# Redesigning an antibody Fv against a TonB family protein

The target was a TonB family protein from Acidiphilium sp. PM.

Target sequence: MHVTQTMRMLGVNGTAFIEFTLAPNGKLLSAQVYRSSGNPLIDRAALDAVRHHRFPPFPGTEDKTFAVPIEIRVGE

Starting Fv (heavy chain H: and light chain L:, each numbered sequentially): VH: QVQLVESGGGLVKPGGSLRLSCVSSGFDFDLYWMSWVRQAPGGGLEWVANINYDGSNIYYVDSVKGRFTSSRDNTKNSLFLQLNSLRAEDTGIYYCTRVGGEYSNWGQGTLVTVSS VL: DVVLTQSPLSLPVILGQPASISCRSSQSLQGPFGFPTLNWFQQRPGQSPRRLIYKISDRDSGVPERFSGSGSGTDFTLEISRVEAEDVGIYYCMQNVGLRWTFGQGTKVEIK

Computed backbone of the complex, before any changes:
Amino acid sequence: MHVTQTMRMLGVNGTAFIEFTLAPNGKLLSAQVYRSSGNPLIDRAALDAVRHHRFPPFPGTEDKTFAVPIEIRVGE
Amino acid sequence: QVQLVESGGGLVKPGGSLRLSCVSSGFDFDLYWMSWVRQAPGGGLEWVANINYDGSNIYYVDSVKGRFTSSRDNTKNSLFLQLNSLRAEDTGIYYCTRVGGEYSNWGQGTLVTVSS
Amino acid sequence: DVVLTQSPLSLPVILGQPASISCRSSQSLQGPFGFPTLNWFQQRPGQSPRRLIYKISDRDSGVPERFSGSGSGTDFTLEISRVEAEDVGIYYCMQNVGLRWTFGQGTKVEIK
């Protein structure tokens, strides 16, 4: 499974890296900020984006851990 | 800056209970999973528990499963470890930790002594 | 679960000389997405642990350049290029792949 920036919101106001672990059926087992954007509002939004994302299942029986950049734009 | 302060350790007889607390400051507590790590006297480090950012998933080392329960109150920036049915081998310093990507934060630890 | 085995468990060193600590994992620690999870910690006498290295080879902030980590798969090494008196203590490797962590047994570094 490729980890991409599919959860990107509009624009660029900050980027947080989110670490998360998925079960093979795509269930989110754990998440946290891996690298802060420097702004807790951006960090929280990035974490929420991962939390609400629907992950596809993947082959095998082992849980997998990812770290991905999430770009967040703060509304005007 | 980041601080983690453990409390609640003490002397207890086998079969007894203690509740450890950890109060955090200097970071956004509800964005991170938190961990407990212990160290027996003269011994090495042993991971005890991990708890997800919102408390929804909690993982324990097998030797404490069913006896220890971790929890968190994100409104108070606080992490907890309930120690039940304590045994002599649970004796040690218990550390509250935030260890992950580009951060590693440890408290000073709180001593738990289980002795008759 | 992953077992980490450190060698040696006791390491007498000479000031100014290099030192090396090995950590062997019972399972490969490189994740399928390139997220390495092997860490090295230092615990000086009477202190809480301090992380030196994460992601196998990245130094934490404020860690001197004399510390370096290397390895892949199941075999990992912490090196101190020139031992200083302040390096006395116990060193642990640690893995945090997935949801459960494992520490090595520790290596006690002492000045001869």

All structures and binding effects here were computed, and only experiments could confirm them.

## CDR-H1 and its neighbors along the target's strand and helix

The first design, H:D30I/H:L31V/H:Y59F, was predicted to impair binding severely. In the starting Fv, H:D30 formed a salt bridge with target R44. H:L31 made a backbone hydrogen bond with target V33 and nestled against that residue and the helix residues D43, R44 and L47, while H:Y59 in CDR-H2 only grazed target L29. The variant could not be placed reliably. Losing the charge and shortening the leucine were both plausible causes, and the starting Fv remained the working design.

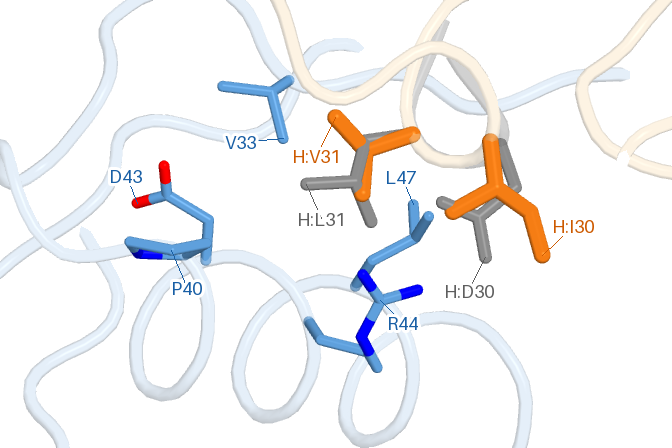
H:L31V and H:D30I laid onto the earlier pose near target V33, R44 and L47, with old side chains gray, new ones orange and target residues blue. Dashes in these pictures mark polar contacts in a single prediction; a bond that most other predictions lack is treated as absent in the text.

H:L31G/H:Y32F/L:F35Y was also strongly disfavored by the calculation. Glycine removed the side chain that had reached from strand to helix. The other substitutions took a hydroxyl off the ring beside target V33 and added one to the CDR-L1 ring lying on target Y34 and A67. No dependable pose emerged. Both poor results so far involved shrinking H:L31, though never on its own.

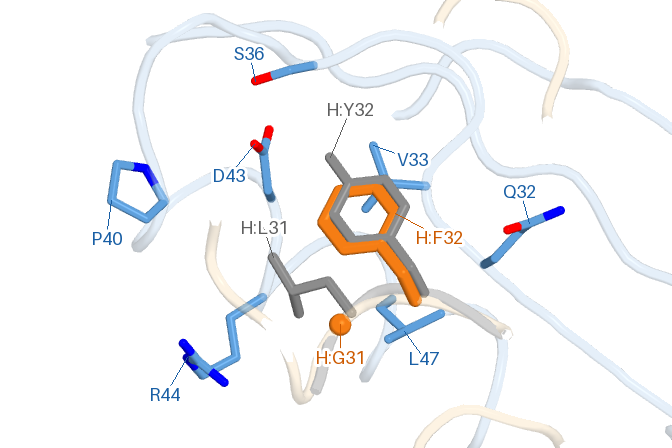
H:L31G and H:Y32F laid onto the earlier pose near target V33, D43, R44 and L47.

With H:Y32F/H:N52R/H:Y103F, the design was far inferior by the score, and its docking was again uncertain. H:N52 had hydrogen bonded to target S30 and the backbone of A31, a close fit that a long arginine might not reproduce. In CDR-H3, H:Y103 had hydrogen bonded to target Q32 and the backbone of V33, which phenylalanine has no hydroxyl to do. Either loss could have mattered.

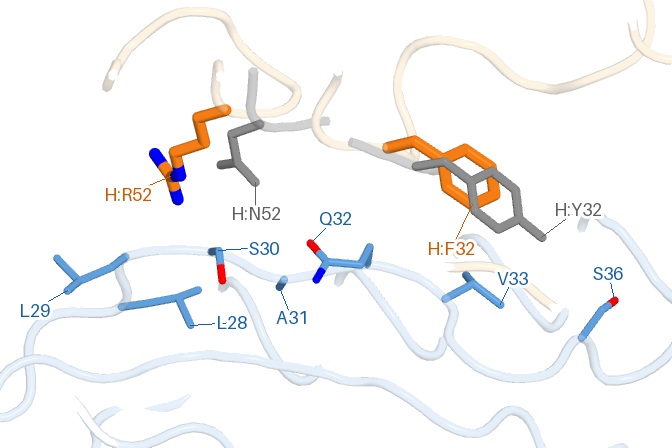
H:N52R and H:Y32F beside target S30, A31, Q32 and V33.

H:D28T/H:Y32F was predicted to improve binding and became the working design. H:D28 had rested on target P40, whereas threonine only brushed P40 and R44. H:F32 lay against target V33 just as the tyrosine had, and H:Y53 stopped packing against target R51. These contacts offered no clear reason for the gain, but the result suggested that H:Y32F had not been the main problem in the previous two designs.

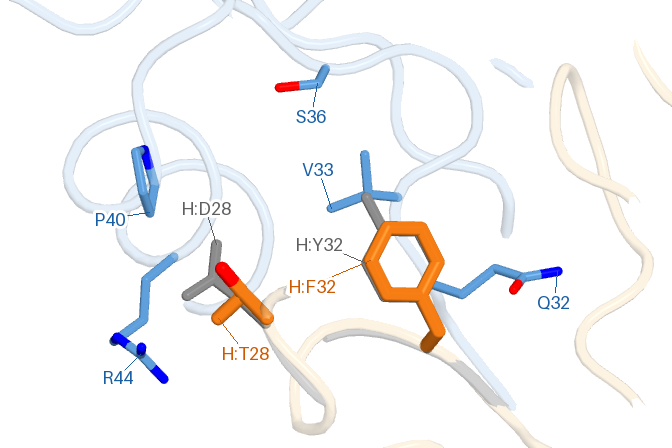
H:Y32F and H:D28T near target V33, P40 and R44.

## The light chain near T65 and the central contacts

L:T37F/L:V97S was predicted to be deleterious. In CDR-L1, L:T37 had made no lasting contact, and the phenylalanine reached target T65. In CDR-L3, position 97 went from skimming T65 to forming a backbone hydrogen bond with it, and L:F33 picked up target V68. Despite the added contacts, the pair was dropped.

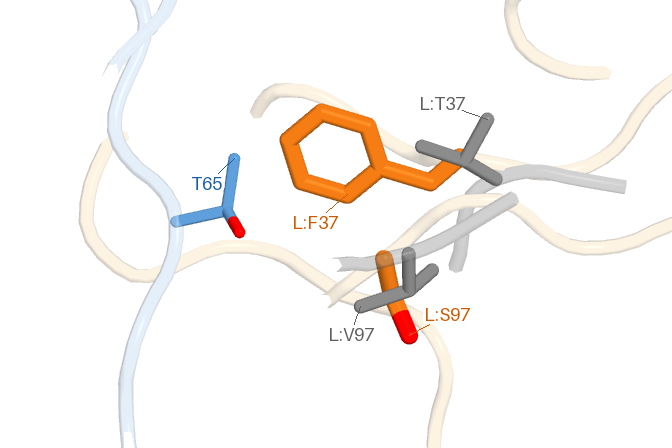
L:V97S and L:T37F beside target T65.

The calculation strongly disfavored H:N52K/L:L99K and gave no trustworthy pose. H:N52 had been touching target S30 and bonding to the A31 backbone, while L:L99 in CDR-L3 covered target T21 and L29. Both lysines put a long, charged side chain against uncharged strand residues, where shedding water might have cost more than any new contact repaid.

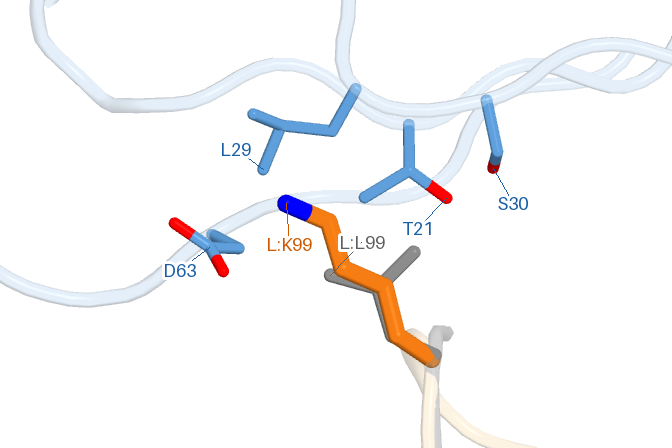
L:L99K laid onto the earlier pose near target T21, L29, S30 and D63.

L:T37F alone was inferior by the score. The ring again met target T65, and L:F33 again gained target V68. The phenylalanine was therefore enough to set this working design back without L:V97S, although the contacts did not reveal why.

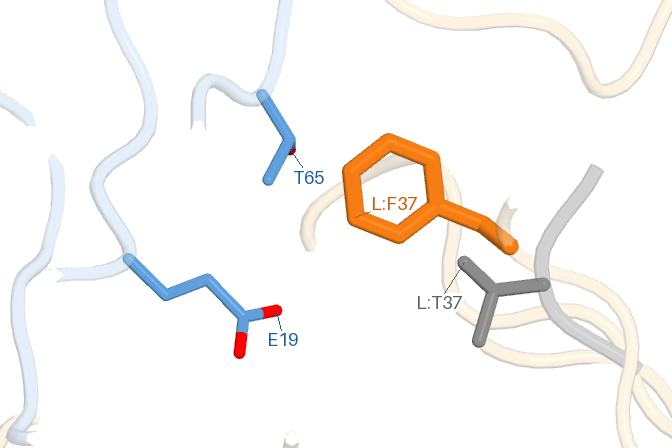
L:T37F near target E19 and T65.

The single substitution H:E102Q was predicted to impair binding greatly, leaving no reliable pose. This CDR-H3 glutamate had paired its backbone with target Y34 while its side chain lay along target R35 and formed a salt bridge with it. Glutamine has nearly the same shape and can make the same backbone bond, so the missing negative charge was the likeliest explanation.

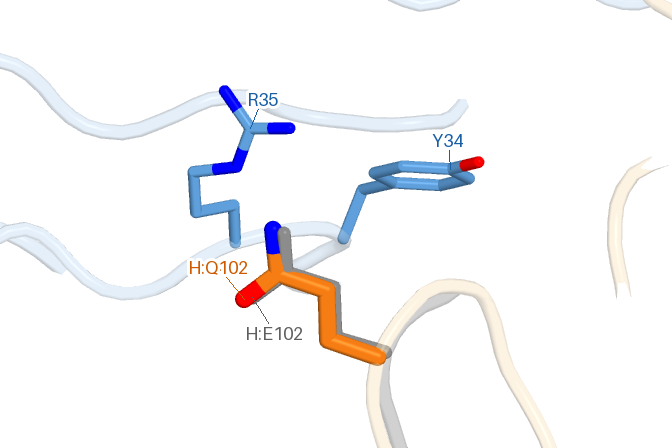
H:E102Q laid onto the earlier pose beside target Y34 and R35.

H:Y59M/L:G98S was predicted to be highly deleterious, and the complex could not be modelled with confidence. In the working design, H:Y59 hydrogen bonded to the backbone of target L29, and the backbone of L:G98 bonded to target T65. Methionine could not replace the tyrosine hydroxyl, and serine might have shifted CDR-L3, but their effects could not be separated.

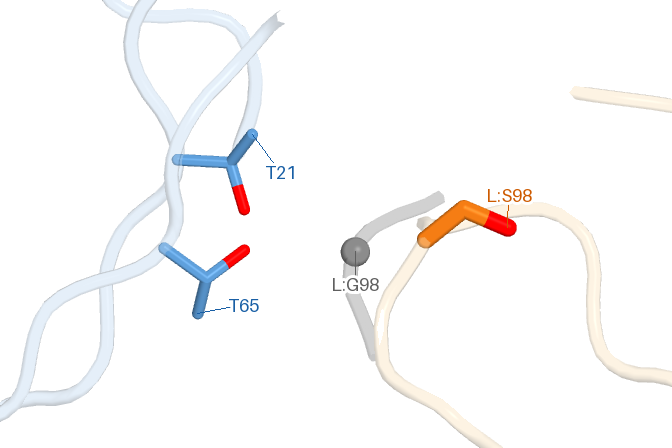
L:G98S laid onto the earlier pose near target T21 and T65.

## CDR-H2 and CDR-H1 between Q32 and R51

H:Y53T was far inferior by the score. The tyrosine had packed against target A31 and L47, and the much smaller threonine traded this for a hydrogen bond to target R51. Nearby, H:N52 lost its hold on target S30 and A31, and H:N57 lost its bond to the L29 backbone. New contacts from L:F35 to target T65 and F66 apparently did not offset this loosening of CDR-H2.

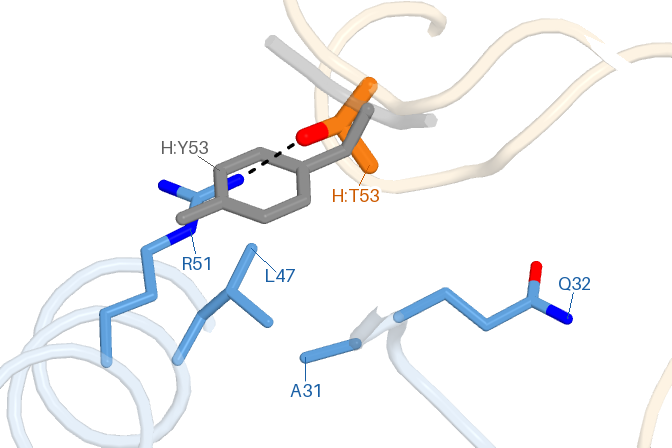
H:Y53T among target A31, Q32, L47 and R51.

H:W33G/H:Y53T/L:G31N was favored by the calculation and was carried forward. H:W33 had spread across target E19, S30 and Q32, whereas glycine hardly reached Q32. H:T53 now packed against Q32 as well as bonding to R51, although H:N52 again lost its contacts. In CDR-L1, L:N31 hydrogen bonded to the backbone of target T65, which the glycine had only grazed. CDR-H3 also gained packing, with H:E102 on target Y34 and H:Y103 on R35.

A substitution that was very costly alone thus belonged to a favorable combination. Removing the tryptophan may have let the threonine settle against Q32, but the new light-chain bond could also have contributed.

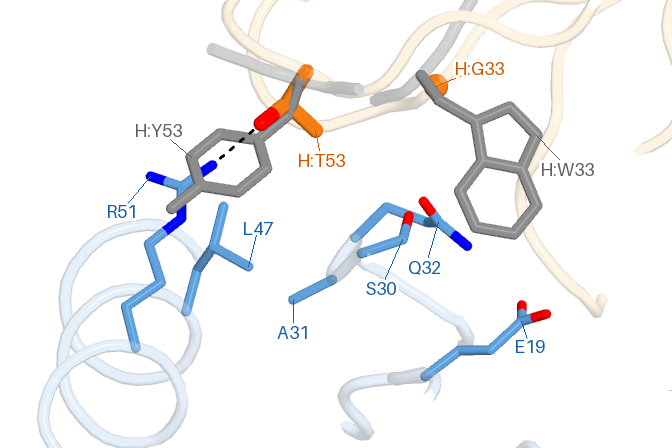
H:Y53T and H:W33G near target E19, S30, Q32 and R51.

The reversion H:F32Y was predicted to impair binding. Both rings packed against target V33. With tyrosine, H:G101 and L:Y54 gained contacts with target Y34, but H:Y103 lost its packing on R35 and its bond to the S36 backbone. The hydroxyl seemed to disturb how CDR-H3 sat, and this direct comparison supported keeping phenylalanine.

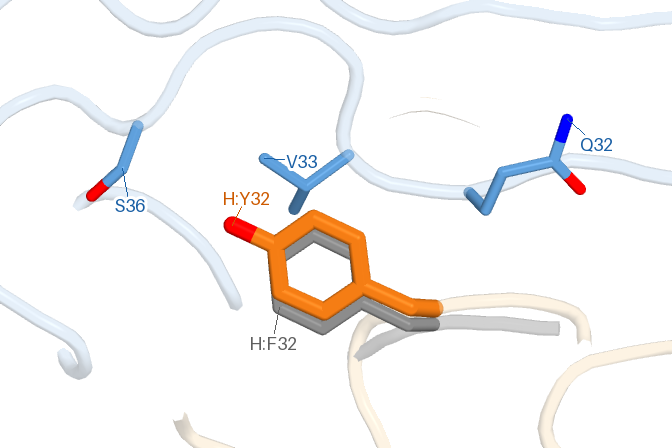
H:F32Y near target Q32, V33 and S36.

H:T53E/L:F35D/L:L99V was disfavored by the calculation. The glutamate formed a salt bridge with target R51 and packed against it and L47, and H:Y59 regained its bond to the L29 backbone. However, aspartate at L:35 kept little of the ring's contact with target Y34 and A67, and L:V99 held target T21 and L29 but lost S30. The lost packing may have outweighed the salt bridge, whose own value remained unknown.

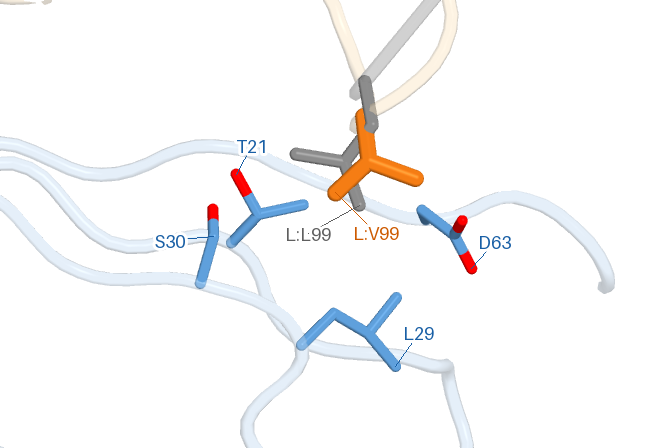
L:L99V near target T21, L29, S30 and D63.

## The light chain along the acidic loop and adjoining strand

L:G98R was predicted to be beneficial and joined the working design. The glycine had by then only light contact with target T21, D63 and T65. Arginine lay against E62 and D63 in the target's loop and hydrogen bonded to the D63 backbone. L:L99 added a backbone bond to D63, and H:Y59 bonded to the L29 backbone again. A positive side chain suited this acidic loop, but no salt bridge appeared, so its reach may have mattered more than its charge.

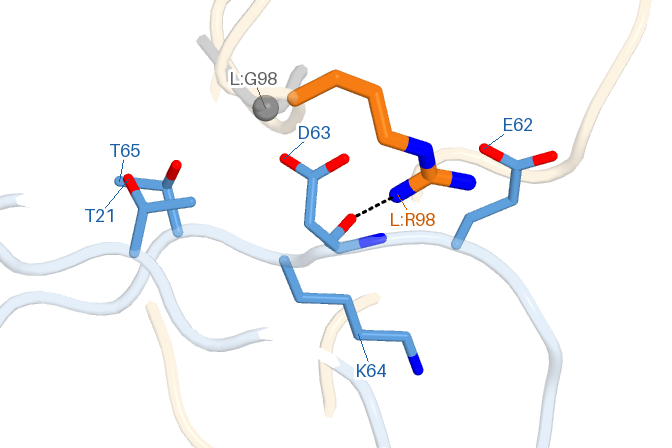
L:G98R beside target E62, D63, K64 and T65.

L:V97S/L:R100P was predicted to weaken binding sharply. L:V97 now anchored CDR-L3 to target T65 through backbone hydrogen bonds, and serine retained only a glancing contact. Position 100 had no stable contact with the target as either residue, but proline restricts the backbone and may have reshaped the loop. H:Y59, H:V99 and H:G101 also lost contacts with target L29, Q32 and E19, respectively, while H:G33 and L:F33 gained ones with Q32 and K64, suggesting a shift across the interface.

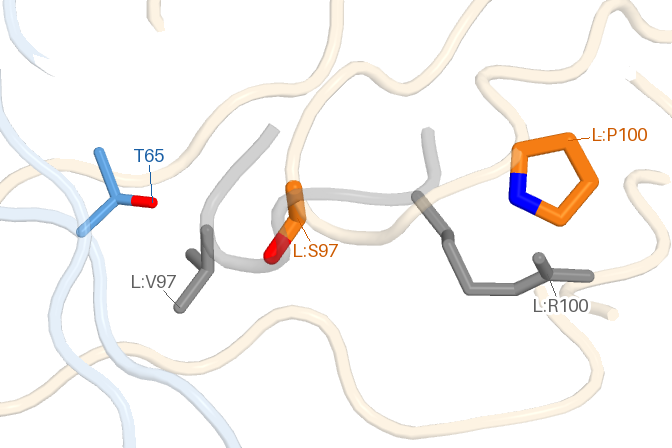
L:V97S and L:R100P near target T65.

Tried on this working design, L:T37F was predicted to be neutral. The ring packed against both target T65 and F66, where threonine had made no consistent contact. The earlier penalty was gone, perhaps because the surrounding loops had changed, but with no benefit the threonine stayed.

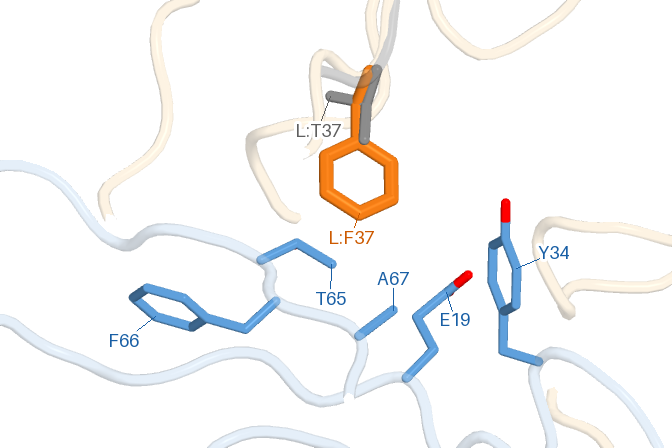
L:T37F near target Y34, T65, F66 and A67.

L:R98Q was about level by the score. Glutamine still packed against target D63, though it lost E62 and the side-chain bond to the D63 backbone. Neither those contacts nor the positive charge seemed essential, pointing to contact with D63 as the useful feature. Arginine was retained.

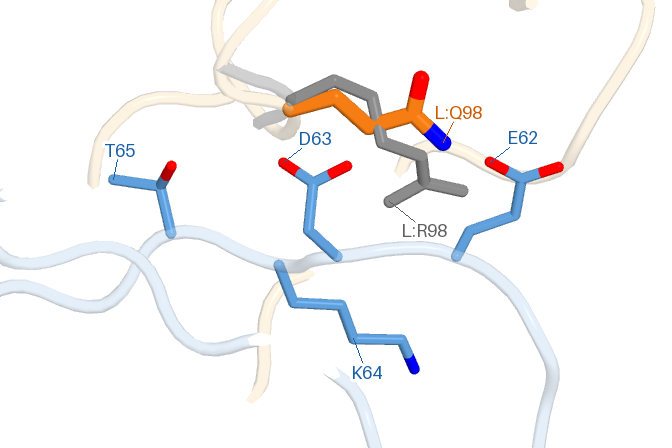
L:R98Q beside target E62 and D63.

## What the predictions favor against this target

The best design carried H:D28T/H:Y32F/H:W33G/H:Y53T and L:G31N/L:G98R. It was far superior to the starting Fv by the score, and its interface was modelled with confidence.

Final sequences: VH: QVQLVESGGGLVKPGGSLRLSCVSSGFTFDLFGMSWVRQAPGGGLEWVANINTDGSNIYYVDSVKGRFTSSRDNTKNSLFLQLNSLRAEDTGIYYCTRVGGEYSNWGQGTLVTVSS VL: DVVLTQSPLSLPVILGQPASISCRSSQSLQNPFGFPTLNWFQQRPGQSPRRLIYKISDRDSGVPERFSGSGSGTDFTLEISRVEAEDVGIYYCMQNVRLRWTFGQGTKVEIK

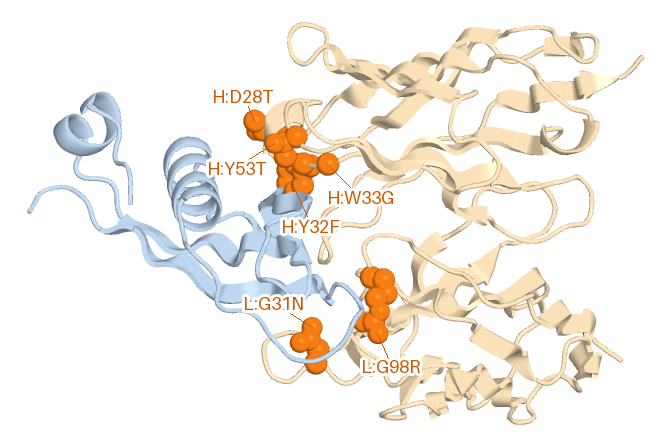
The final complex, with the target pale blue, the binder pale orange and the side chains that differ from the start shown as orange spheres.

The predictions favored a binder that hydrogen bonded to the exposed backbone of the target's strands, with H:L31 at V33, H:E102 at Y34, and L:N31 and L:V97 at T65. The clearest side-chain preferences were a negative charge at H:102 facing target R35, phenylalanine over tyrosine at H:32 against V33, and a long polar residue at L:98 reaching D63.

Support was less direct for positions changed only in groups. The favored designs kept an acid at H:30 for target R44, leucine at H:31 between strand and helix, and hydroxyl-bearing rings at H:59 and H:103. They also kept an aromatic ring at L:35 over target Y34 and A67, and leucine at L:99 on L29. Threonine at H:53 was favored only alongside H:W33G/L:G31N.

The calculations argued against neutralizing H:E102 or shrinking H:Y53 on its own, and found nothing to gain from phenylalanine at L:37. More tentatively, they advised against smaller residues at H:31, long basic ones at H:52, and serine at L:97 combined with proline at L:100.